# Side-chain swaps in a minibinder for a LysR-type protein

The target is an HTH lysR-type domain-containing protein from Microbulbifer sp. A4B17, or possibly one domain of it. The site is a largely helical, hydrophobic surface with charged residues around its edges.

Target sequence: MIPSDFQLGPLSAFVSPMRKLPFANLLVTFDAAARHLSFKEAAEELFITPSAVGHQVRALEKEHQTKLFVRLNRYLELTTIGKQYHRKIAGALQSLRRVTSELLDRS

The starting design is a minibinder of 77 residues in three helices: MSEDERFEERARELIERAKEIFREAGPSEKEIRTAMQIAQAWTDLVLLAGSEEERERFLELMEEGVELARREAERQQ

The two are predicted to dock like this:
């Protein structure tokens, strides 16, 4: 999600340390699961297994000691905290995709 | 001041510091805005998604980034 050092040139000095933060895959996976409200559909989007999606969501939940999803009978829904995470993550991730696309168009 | 507000204020300070550094170096205003948007997007993600430890680590990484930016700007002048 963070553009490569080649795409950023001198600006990579500022942004490259952020790649050391371990959240990227967990946040991307959570966003897909939140948009689909289905681990199976999120897995299809991300080209991984539904088991891997579930594992990554549980890892994120364990790290923060909070539930992001709840099952209501046969449906998956976001908790209140999960909805807040999704609102912030979706916008920020969409901004990163847009900004990265603009850089690729100019490289 | 809450923990969230302290995190946001510090991240904002570091972003502004980097912006000032790059305005006096080589990158264009558009390139600078792009990098600051990236940093702001990660700040938002860490604020909501990150534990206290992850927030602290992120700020350390931003401080490292500002120092690296300063050294890069000096090399180009």
């Amino acid at each position: 999600m963070i553009p490569s050092d080649f795409q950023l040139g001198p600006l990579s000095a500022f942004v490259s340390p952020m790649r050391k933060l371990p959240f990227a895959n967990l946040l991307v996976t959570f966003d897909a699961a939140a948009r689909h409200l289905s681990f199976k559909e999120a897995a299809e989007e991300l080209f991984i297994t539904p088991s891997a999606v579930g594992h990554q969501v549980r890892a994120l939940e364990k790290e923060h000691q909070t539930k992001l999803f709840v099952r209501l009978n046969r449906y998956l829904e976001l908790t209140t905290i999960g909805k807040q995470y999704h609102r912030k993550i979706a916008g920020a991730l969409q901004s990163l995709r847009r900004v990265t696309s603009e850089l690729l168009d100019r490289s | 001041m809450s923990e969230d507000e302290r995190f946001e204020e510090r991240a904002r300070e570091l972003i502004e510091r980097a912006k000032e550094i790059f305005r006096e170096a080589g990158p264009s205003e558009k390139e600078i805005r792009t990098a600051m948007q990236i940093a702001q997007a990660w700040t938002d993600l860490v604020l909501l998604a990150g534990s206290e430890e992850e927030r602290e680590r992120f700020l350390e990484l931003m401080e490292e980034g500002v120092e690296l930016a300063r050294r890069e700007a000096e090399r180009q002048q």

All structures and outcomes here come from a structural model, so they are plausible predictions that no experiment has checked. Each trial makes one or more swaps in the template, the best binder so far, and is compared with it.

## Ala39Asp, Ala49Ile and Glu64Ile

What happens when three interface positions change together? Binder Ala39 rests on target Phe14, Ala49 touches target Tyr85 and makes a backbone hydrogen bond to His64, and Glu64 forms a salt bridge with target Lys20.

Computed binding goes down, and the model cannot place the variant reliably. Burying an aspartate beside an aromatic ring is a plausible cost, though any of the swaps could contribute.

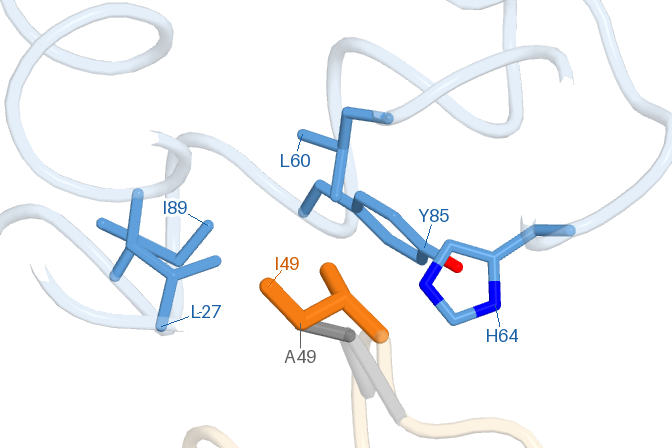
Ala49Ile, with the variant laid onto the template's pose near target Leu27, His64, Tyr85 and Ile89, showing the old side chain in gray, the new in orange and target residues in blue. Dashes in these pictures mark polar contacts in a single prediction; the text counts only contacts that most of the models share.

## Ser51Gln and Ala69Met

Do longer side chains matter at the fringe? Binder Ser51, in a loop, grazes target Glu63 and His64, while Ala69 in helix 3 just reaches target Ala13.

Computed binding holds steady, and the template stays. Met69 meets target Phe14, but Gln51 still only brushes Glu63. The added contact may be too peripheral to matter.

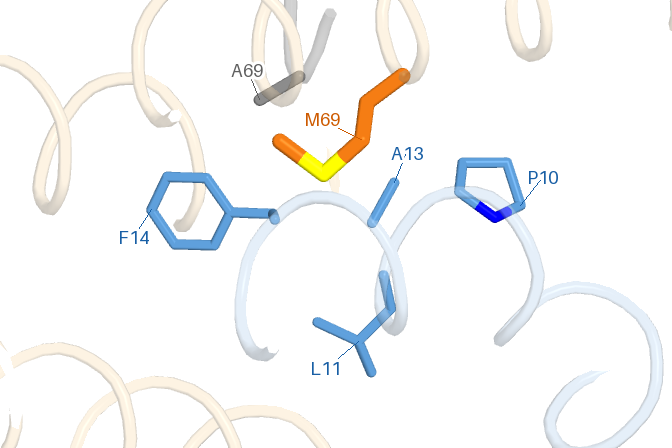
Ala69Met beside target Pro10, Leu11, Ala13 and Phe14.

## Ala18Glu and Gly65Phe

How do a charge and a ring fare near target Phe14? Binder Ala18 lies against it, and Gly65 lightly touches both it and target Ala13.

The pair is computed to be unfavorable, with no dependable pose. Glutamate is a poor partner for a hydrophobic surface, and phenylalanine may not fit in a glycine's space.

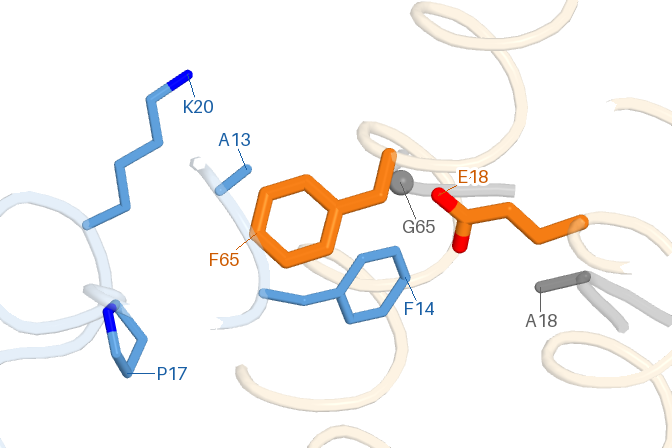
Gly65Phe and Ala18Glu near target Ala13, Phe14, Pro17 and Lys20.

## Leu68Ala

What does trimming binder Leu68 do? This helix 3 residue makes only glancing contact with target Ala13.

The swap is computed to be neutral and is not kept. Ala68 settles against Ala13 and helix 3 gains contacts with target Gly9 and Pro10, while binder Ala35 loses target Leu11. The leucine seems to contribute little.

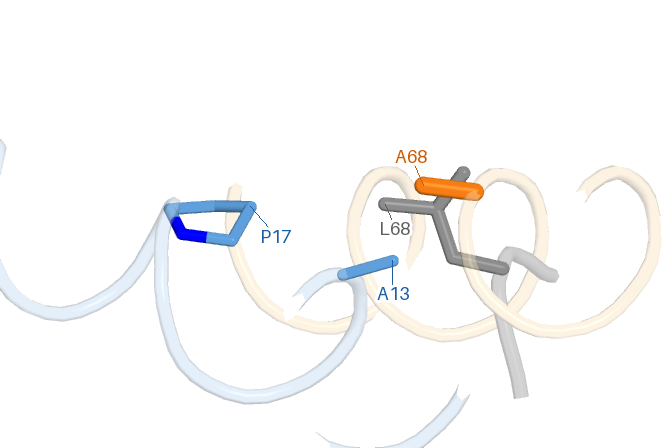
Leu68Ala beside target Ala13 and Pro17.

## Ala18Met

What about a longer nonpolar residue in helix 1? Binder Ala18 offers target Phe14 just a methyl group.

The variant is expected to bind about as well as the template, which stays. Met18 touches the same ring and finds no new partner, so the position appears to tolerate a flexible side chain without rewarding it.

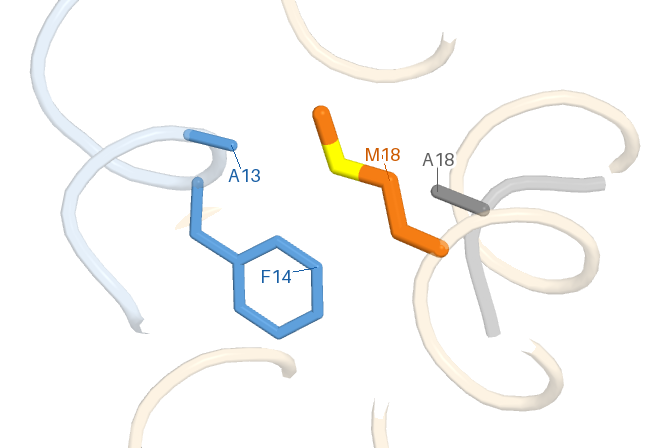
Ala18Met beside target Ala13 and Phe14.

## Glu54Arg, Glu64Lys and Leu68Met

Does reversing charges on helix 3 make a difference? Binder Glu54 lies against target Phe23 and the like-charged Glu63, Glu64 pairs with target Lys20, and Leu68 skims target Ala13.

Computed binding is essentially unchanged, so nothing carries forward. Arg54 forms a salt bridge with Glu63, while Lys64 gives up the one with Lys20 and joins Met68 against target Pro17. The traded bridges may cancel, or both may be worth little near water.

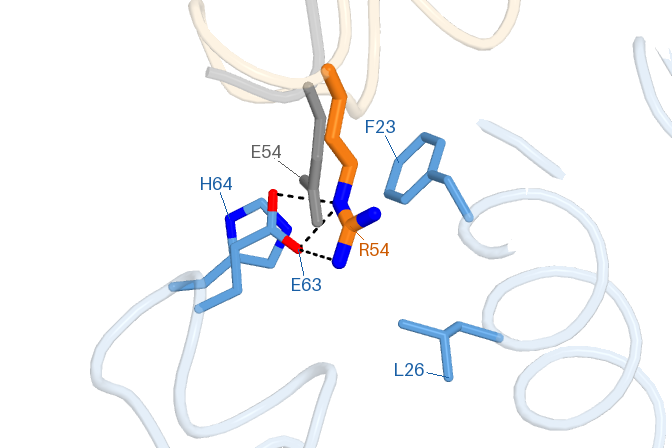
Glu54Arg near target Phe23, Leu26, Glu63 and His64.

## Leu45Tyr and Val66Gln

Can polar groups stand in for aliphatic ones? Binder Leu45 sits among target Leu27, Ile89 and Ala92, and Val66 leans on target Phe14.

This variant is expected to be a weaker binder, and its placement is uncertain. Tyrosine may crowd the leucine's pocket, and glutamine brings an amide to a greasy surface. The trial cannot separate these costs.

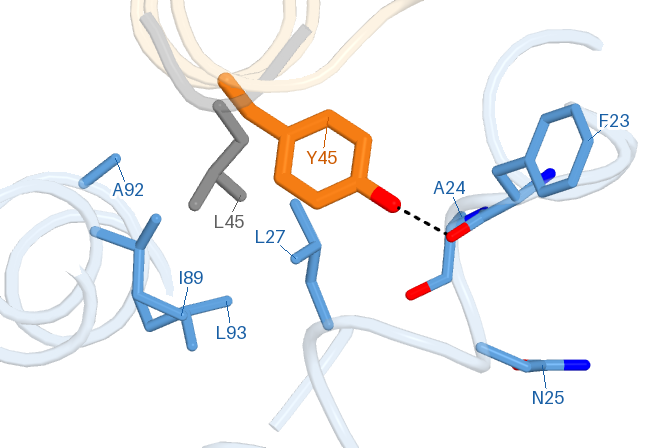
Leu45Tyr among target Phe23, Leu27, Ile89, Ala92 and Leu93.

## Ile15Phe and Gly65Phe

What do two more aromatic rings do around target Phe14? Binder Ile15 and Gly65 each touch it only faintly, and Gly65 also grazes target Ala13.

Computed binding drops, and no convincing pose emerges. Both variants containing Gly65Phe behave this way, which suggests a lack of room at 65, although that swap is never made alone.

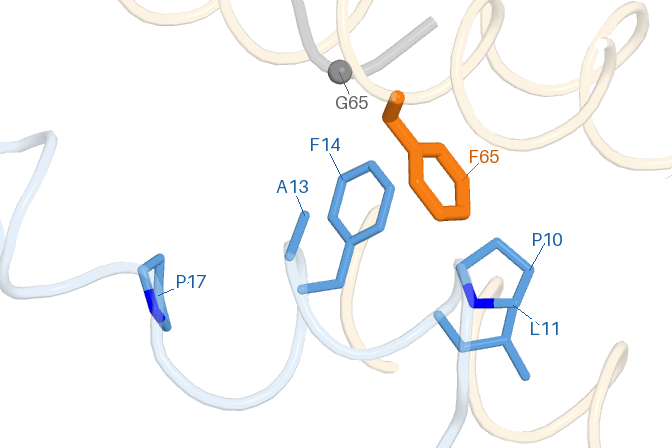
Gly65Phe near target Pro10, Ala13, Phe14 and Pro17.

## Ala18Ile and Ile38Pro

How does the binder respond to a branched residue in helix 1 and a proline in helix 2? Binder Ala18 contacts target Phe14, and Ile38 nestles against target Leu96 and Val99.

The swaps are computed to be unfavorable, leaving the binding mode unresolved. Proline is the likelier cause, since it lacks the amide hydrogen that a helix needs and shortens a well-placed side chain.

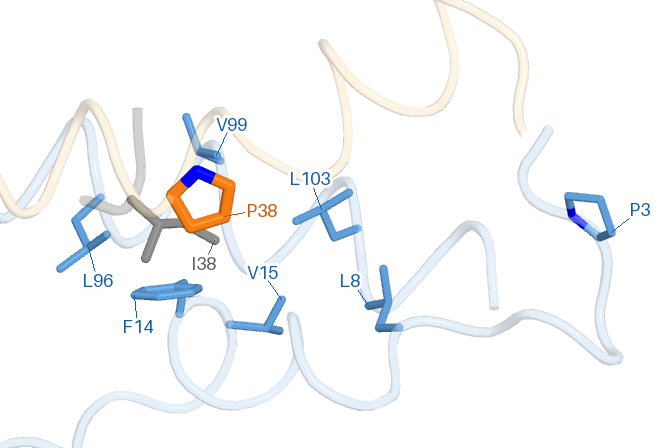
Ile38Pro near target Val15, Leu96, Val99 and Leu103.

## Ala41Leu

What follows from enlarging binder Ala41? It sits in the middle of helix 2, touching target Leu96.

Computed binding goes up sharply, and this becomes the template. Leu41 reaches target Ala92 and Ser95 as well as Leu96, probably filling space that alanine leaves empty and shielding nonpolar surface from water. The gain comes despite the loss of binder Ala49's backbone hydrogen bond to target His64.

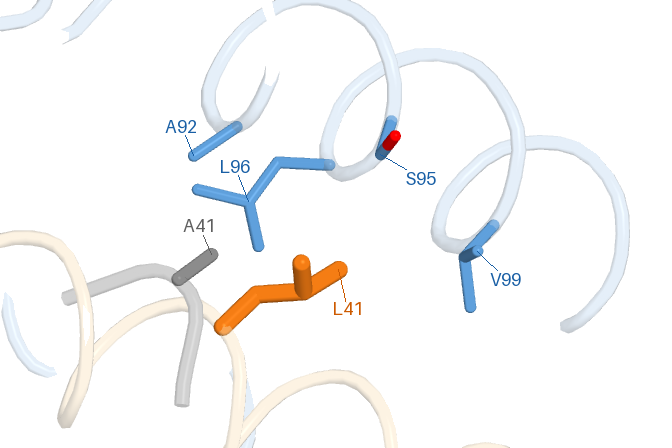
Ala41Leu against target Ala92, Ser95, Leu96 and Val99.

## Arg57His

Does histidine behave differently from arginine here? Binder Arg57, in helix 3, lies across target Leu21.

Computed binding barely moves, and the swap is set aside. His57 keeps that contact and hydrogen bonds to the backbone of target Lys20, while binder Leu41 loses target Ala92. The new bond may merely replace one with water.

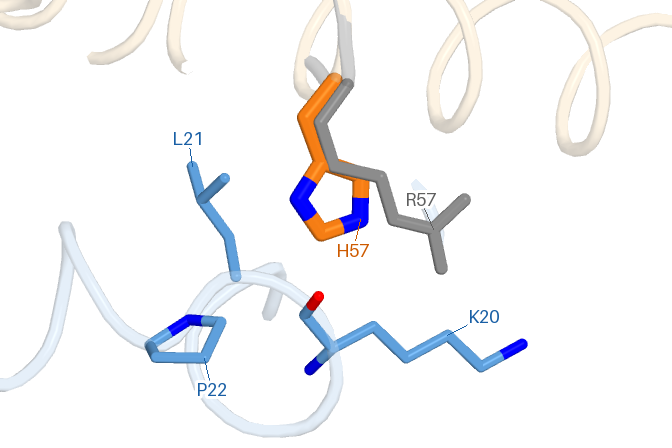
Arg57His beside target Lys20, Leu21 and Pro22.

## Ala49Met

What does a longer side chain do at the end of helix 2? In the current template, binder Ala49 touches target Phe23, Leu27 and Tyr85.

The result is expected to be a weaker binder and is dropped. Yet Met49 adds target Leu60 and Ile89, along with a backbone hydrogen bond to His64. Binder Trp42 loses target Pro17, but the contacts do not clearly explain the decline.

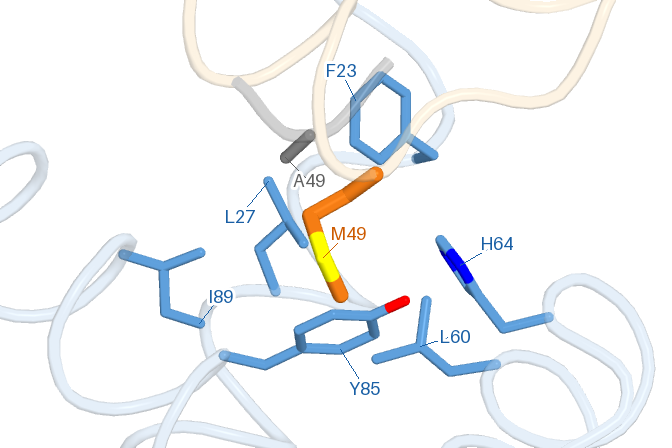
Ala49Met among target Phe23, Leu27, Leu60, His64, Tyr85 and Ile89.

## Pro27Gln

How much does a loop residue matter? Binder Pro27, between helices 1 and 2, rests on target Leu11.

Replacing it is computed to be unfavorable. Gln27 only skims target Pro10 and Leu11, and binder Met36, Ile38 and Trp42 each lose a contact, although new ones appear at the far end of helix 2. Proline probably supplies both a nonpolar surface and a stiff loop that positions the helix.

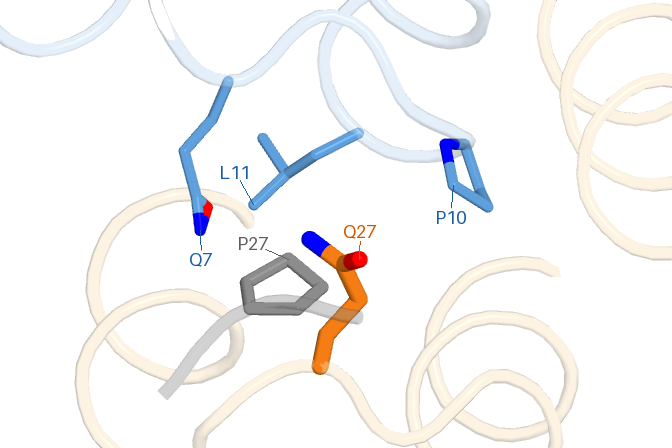
Pro27Gln near target Gln7, Pro10 and Leu11.

## Phe22Lys, Leu61Asn and Ala69Val

What if two hydrophobic residues turn polar while an alanine grows? Binder Phe22 covers target Pro10, Leu11 and Phe14, Leu61 touches target Lys20, and Ala69 grazes Pro10.

Computed binding falls steeply, and the model finds no trustworthy pose. Putting lysine's charge on that nonpolar patch is the most obvious suspect, but the other swaps may share the blame.

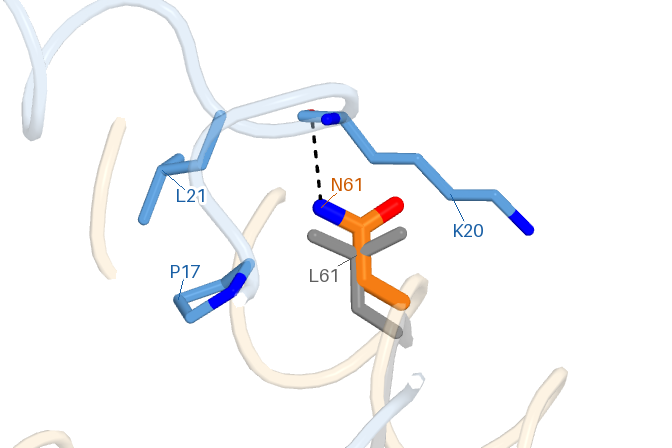
Leu61Asn near target Pro17, Lys20 and Leu21.

## Glu31Asp, Thr34Lys and Ala49Met

What happens when both ends of helix 2 change? Binder Glu31 and Thr34 touch target Leu103, while Ala49 meets target Phe23, Leu27 and Tyr85.

This combination is expected to be a stronger binder, and all three swaps enter the template. Asp31 stays on Leu103, and Lys34 stretches across target Val99, Glu102 and Leu103, where its hydrocarbon stem and positive tip both seem well suited. Met49 adds target Ile89 and a backbone hydrogen bond to His64. Because Ala49Met alone lowers computed binding, the gain likely depends on one or both of its companions.

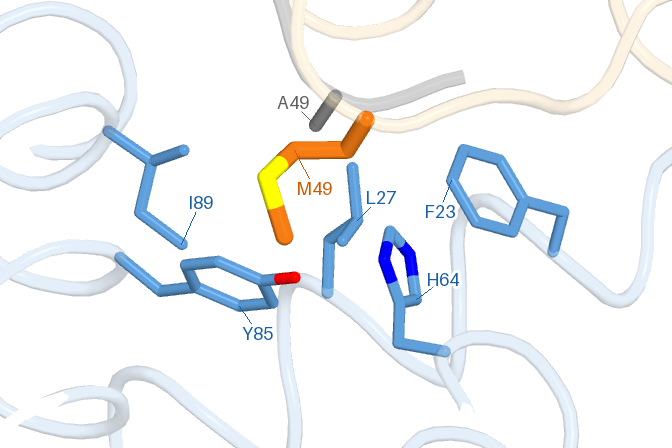
Ala49Met beside target Phe23, Leu27, His64, Tyr85 and Ile89.

## Asp44Lys and Leu61Arg

How does extra positive charge play out? Binder Asp44 has no lasting contact with the target, and Leu61 touches target Lys20.

The pair is computed to be favorable and joins the template. Arg61 lies along target Pro17 and Leu21 and hydrogen bonds to the Pro17 backbone, while Lys44 still has no steady partner. Elsewhere, contacts shift both ways, including a new hydrogen bond from binder Ser51 to target Glu63. Arginine's reach offers a likely explanation, though an indirect effect of Lys44 remains possible.

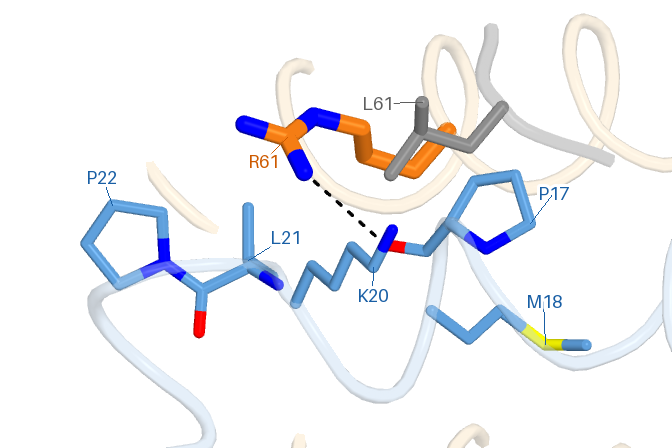
Leu61Arg near target Pro17, Met18, Lys20 and Leu21.

## Phe22Leu, Phe58Leu and Ala73Ser

Can leucines do the work of phenylalanines, with a serine added in helix 3? Binder Phe22 spans target Pro10, Leu11 and Phe14, Phe58 contacts target Met18 and Leu21, and Ala73 touches Pro10.

Computed binding goes down, so the template stands. Leu58 keeps its partners, but Leu22 no longer reaches Phe14 and Ser73 loosens from Pro10. Binder Lys34 also loses target Glu102 and Leu103. Thinner nonpolar coverage may be responsible.

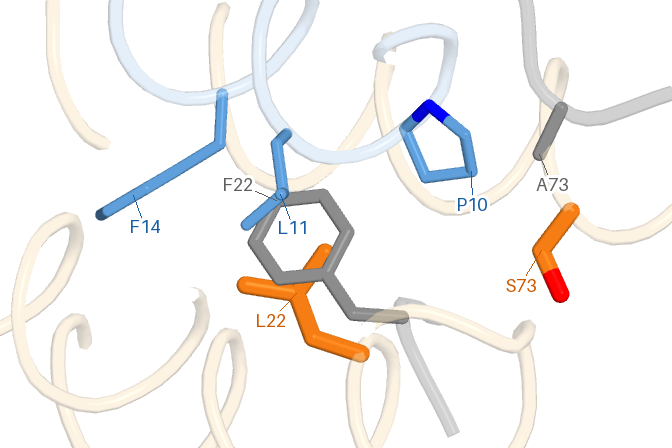
Phe22Leu and Ala73Ser near target Pro10, Leu11 and Phe14.

## Phe22Trp and Gly50Ala

What about a larger ring and an extra methyl group? Binder Phe22 sits on target Pro10, Leu11 and Phe14, and the loop residue Gly50 brushes target Phe23.

The variant is expected to be a weaker binder and is not kept. Trp22 retains the same partners and Ala50 meets Phe23, but binder Met36 loses Phe14 and Arg61 loses its hydrogen bond to target Pro17. The bigger ring may shift the helices, or alanine may strain a turn suited to glycine.

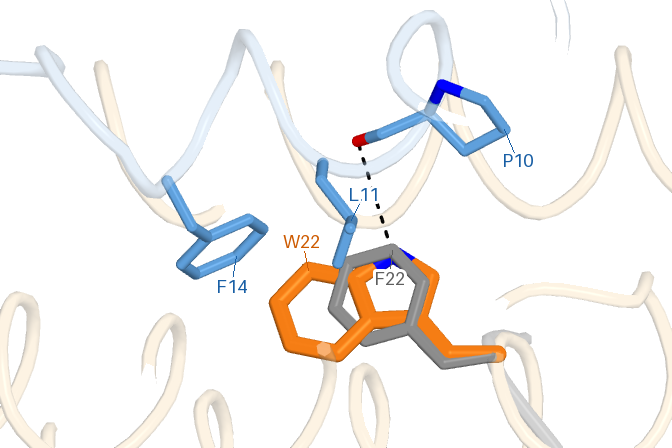
Phe22Trp against target Pro10, Leu11 and Phe14.

## The best design

The best design carries Glu31Asp, Thr34Lys, Ala41Leu, Asp44Lys, Ala49Met and Leu61Arg. It is expected to be a much stronger binder than the start, and its interface is predicted with confidence.

Final sequence: MSEDERFEERARELIERAKEIFREAGPSEKDIRKAMQIAQLWTKLVLLMGSEEERERFLERMEEGVELARREAERQQ

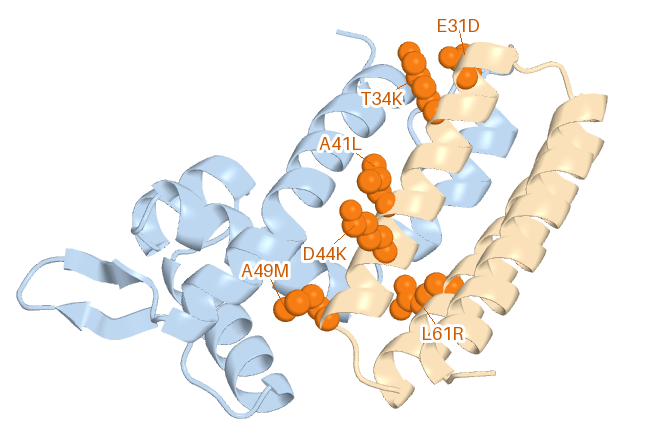
The whole final complex, with the target in pale blue, the binder in pale orange and the side chains that differ from the start as orange spheres.

## What this target wants from a binder

The predictions favor a hydrophobic face on binder helix 2. Ile38, Leu41, Trp42 and Leu45 cover the target from Ile89 to Leu103, with Trp42 also reaching target Met18 and Ala24. Leucine at 41 has the clearest support, as the only lone swap to raise computed binding.

Around target Pro10, Leu11 and Phe14, the predictions favor a close nonpolar fit, with proline at binder position 27 and phenylalanine at 22. Binder Ala39 and Val66 also rest on Phe14, and Phe58 covers target Met18 and Leu21. Every variant that replaces Phe22 lowers computed binding, though each includes other swaps.

Charged side chains seem to belong at the rim. In the final model, binder Asp31 and Lys34 form salt bridges with target Arg106 and Glu102, and Arg61 bonds to the backbone of target Pro17. All of these residues arrive in combinations, so their individual worth is uncertain.

The predictions argue against charge next to target Phe14, a bulky ring at binder position 65, tyrosine at 45 and proline within helix 2, again on evidence from combined swaps. Extra contacts alone are a poor guide: methionine at 49 adds them whenever it appears, yet computed binding rises only when it comes with Asp31 and Lys34.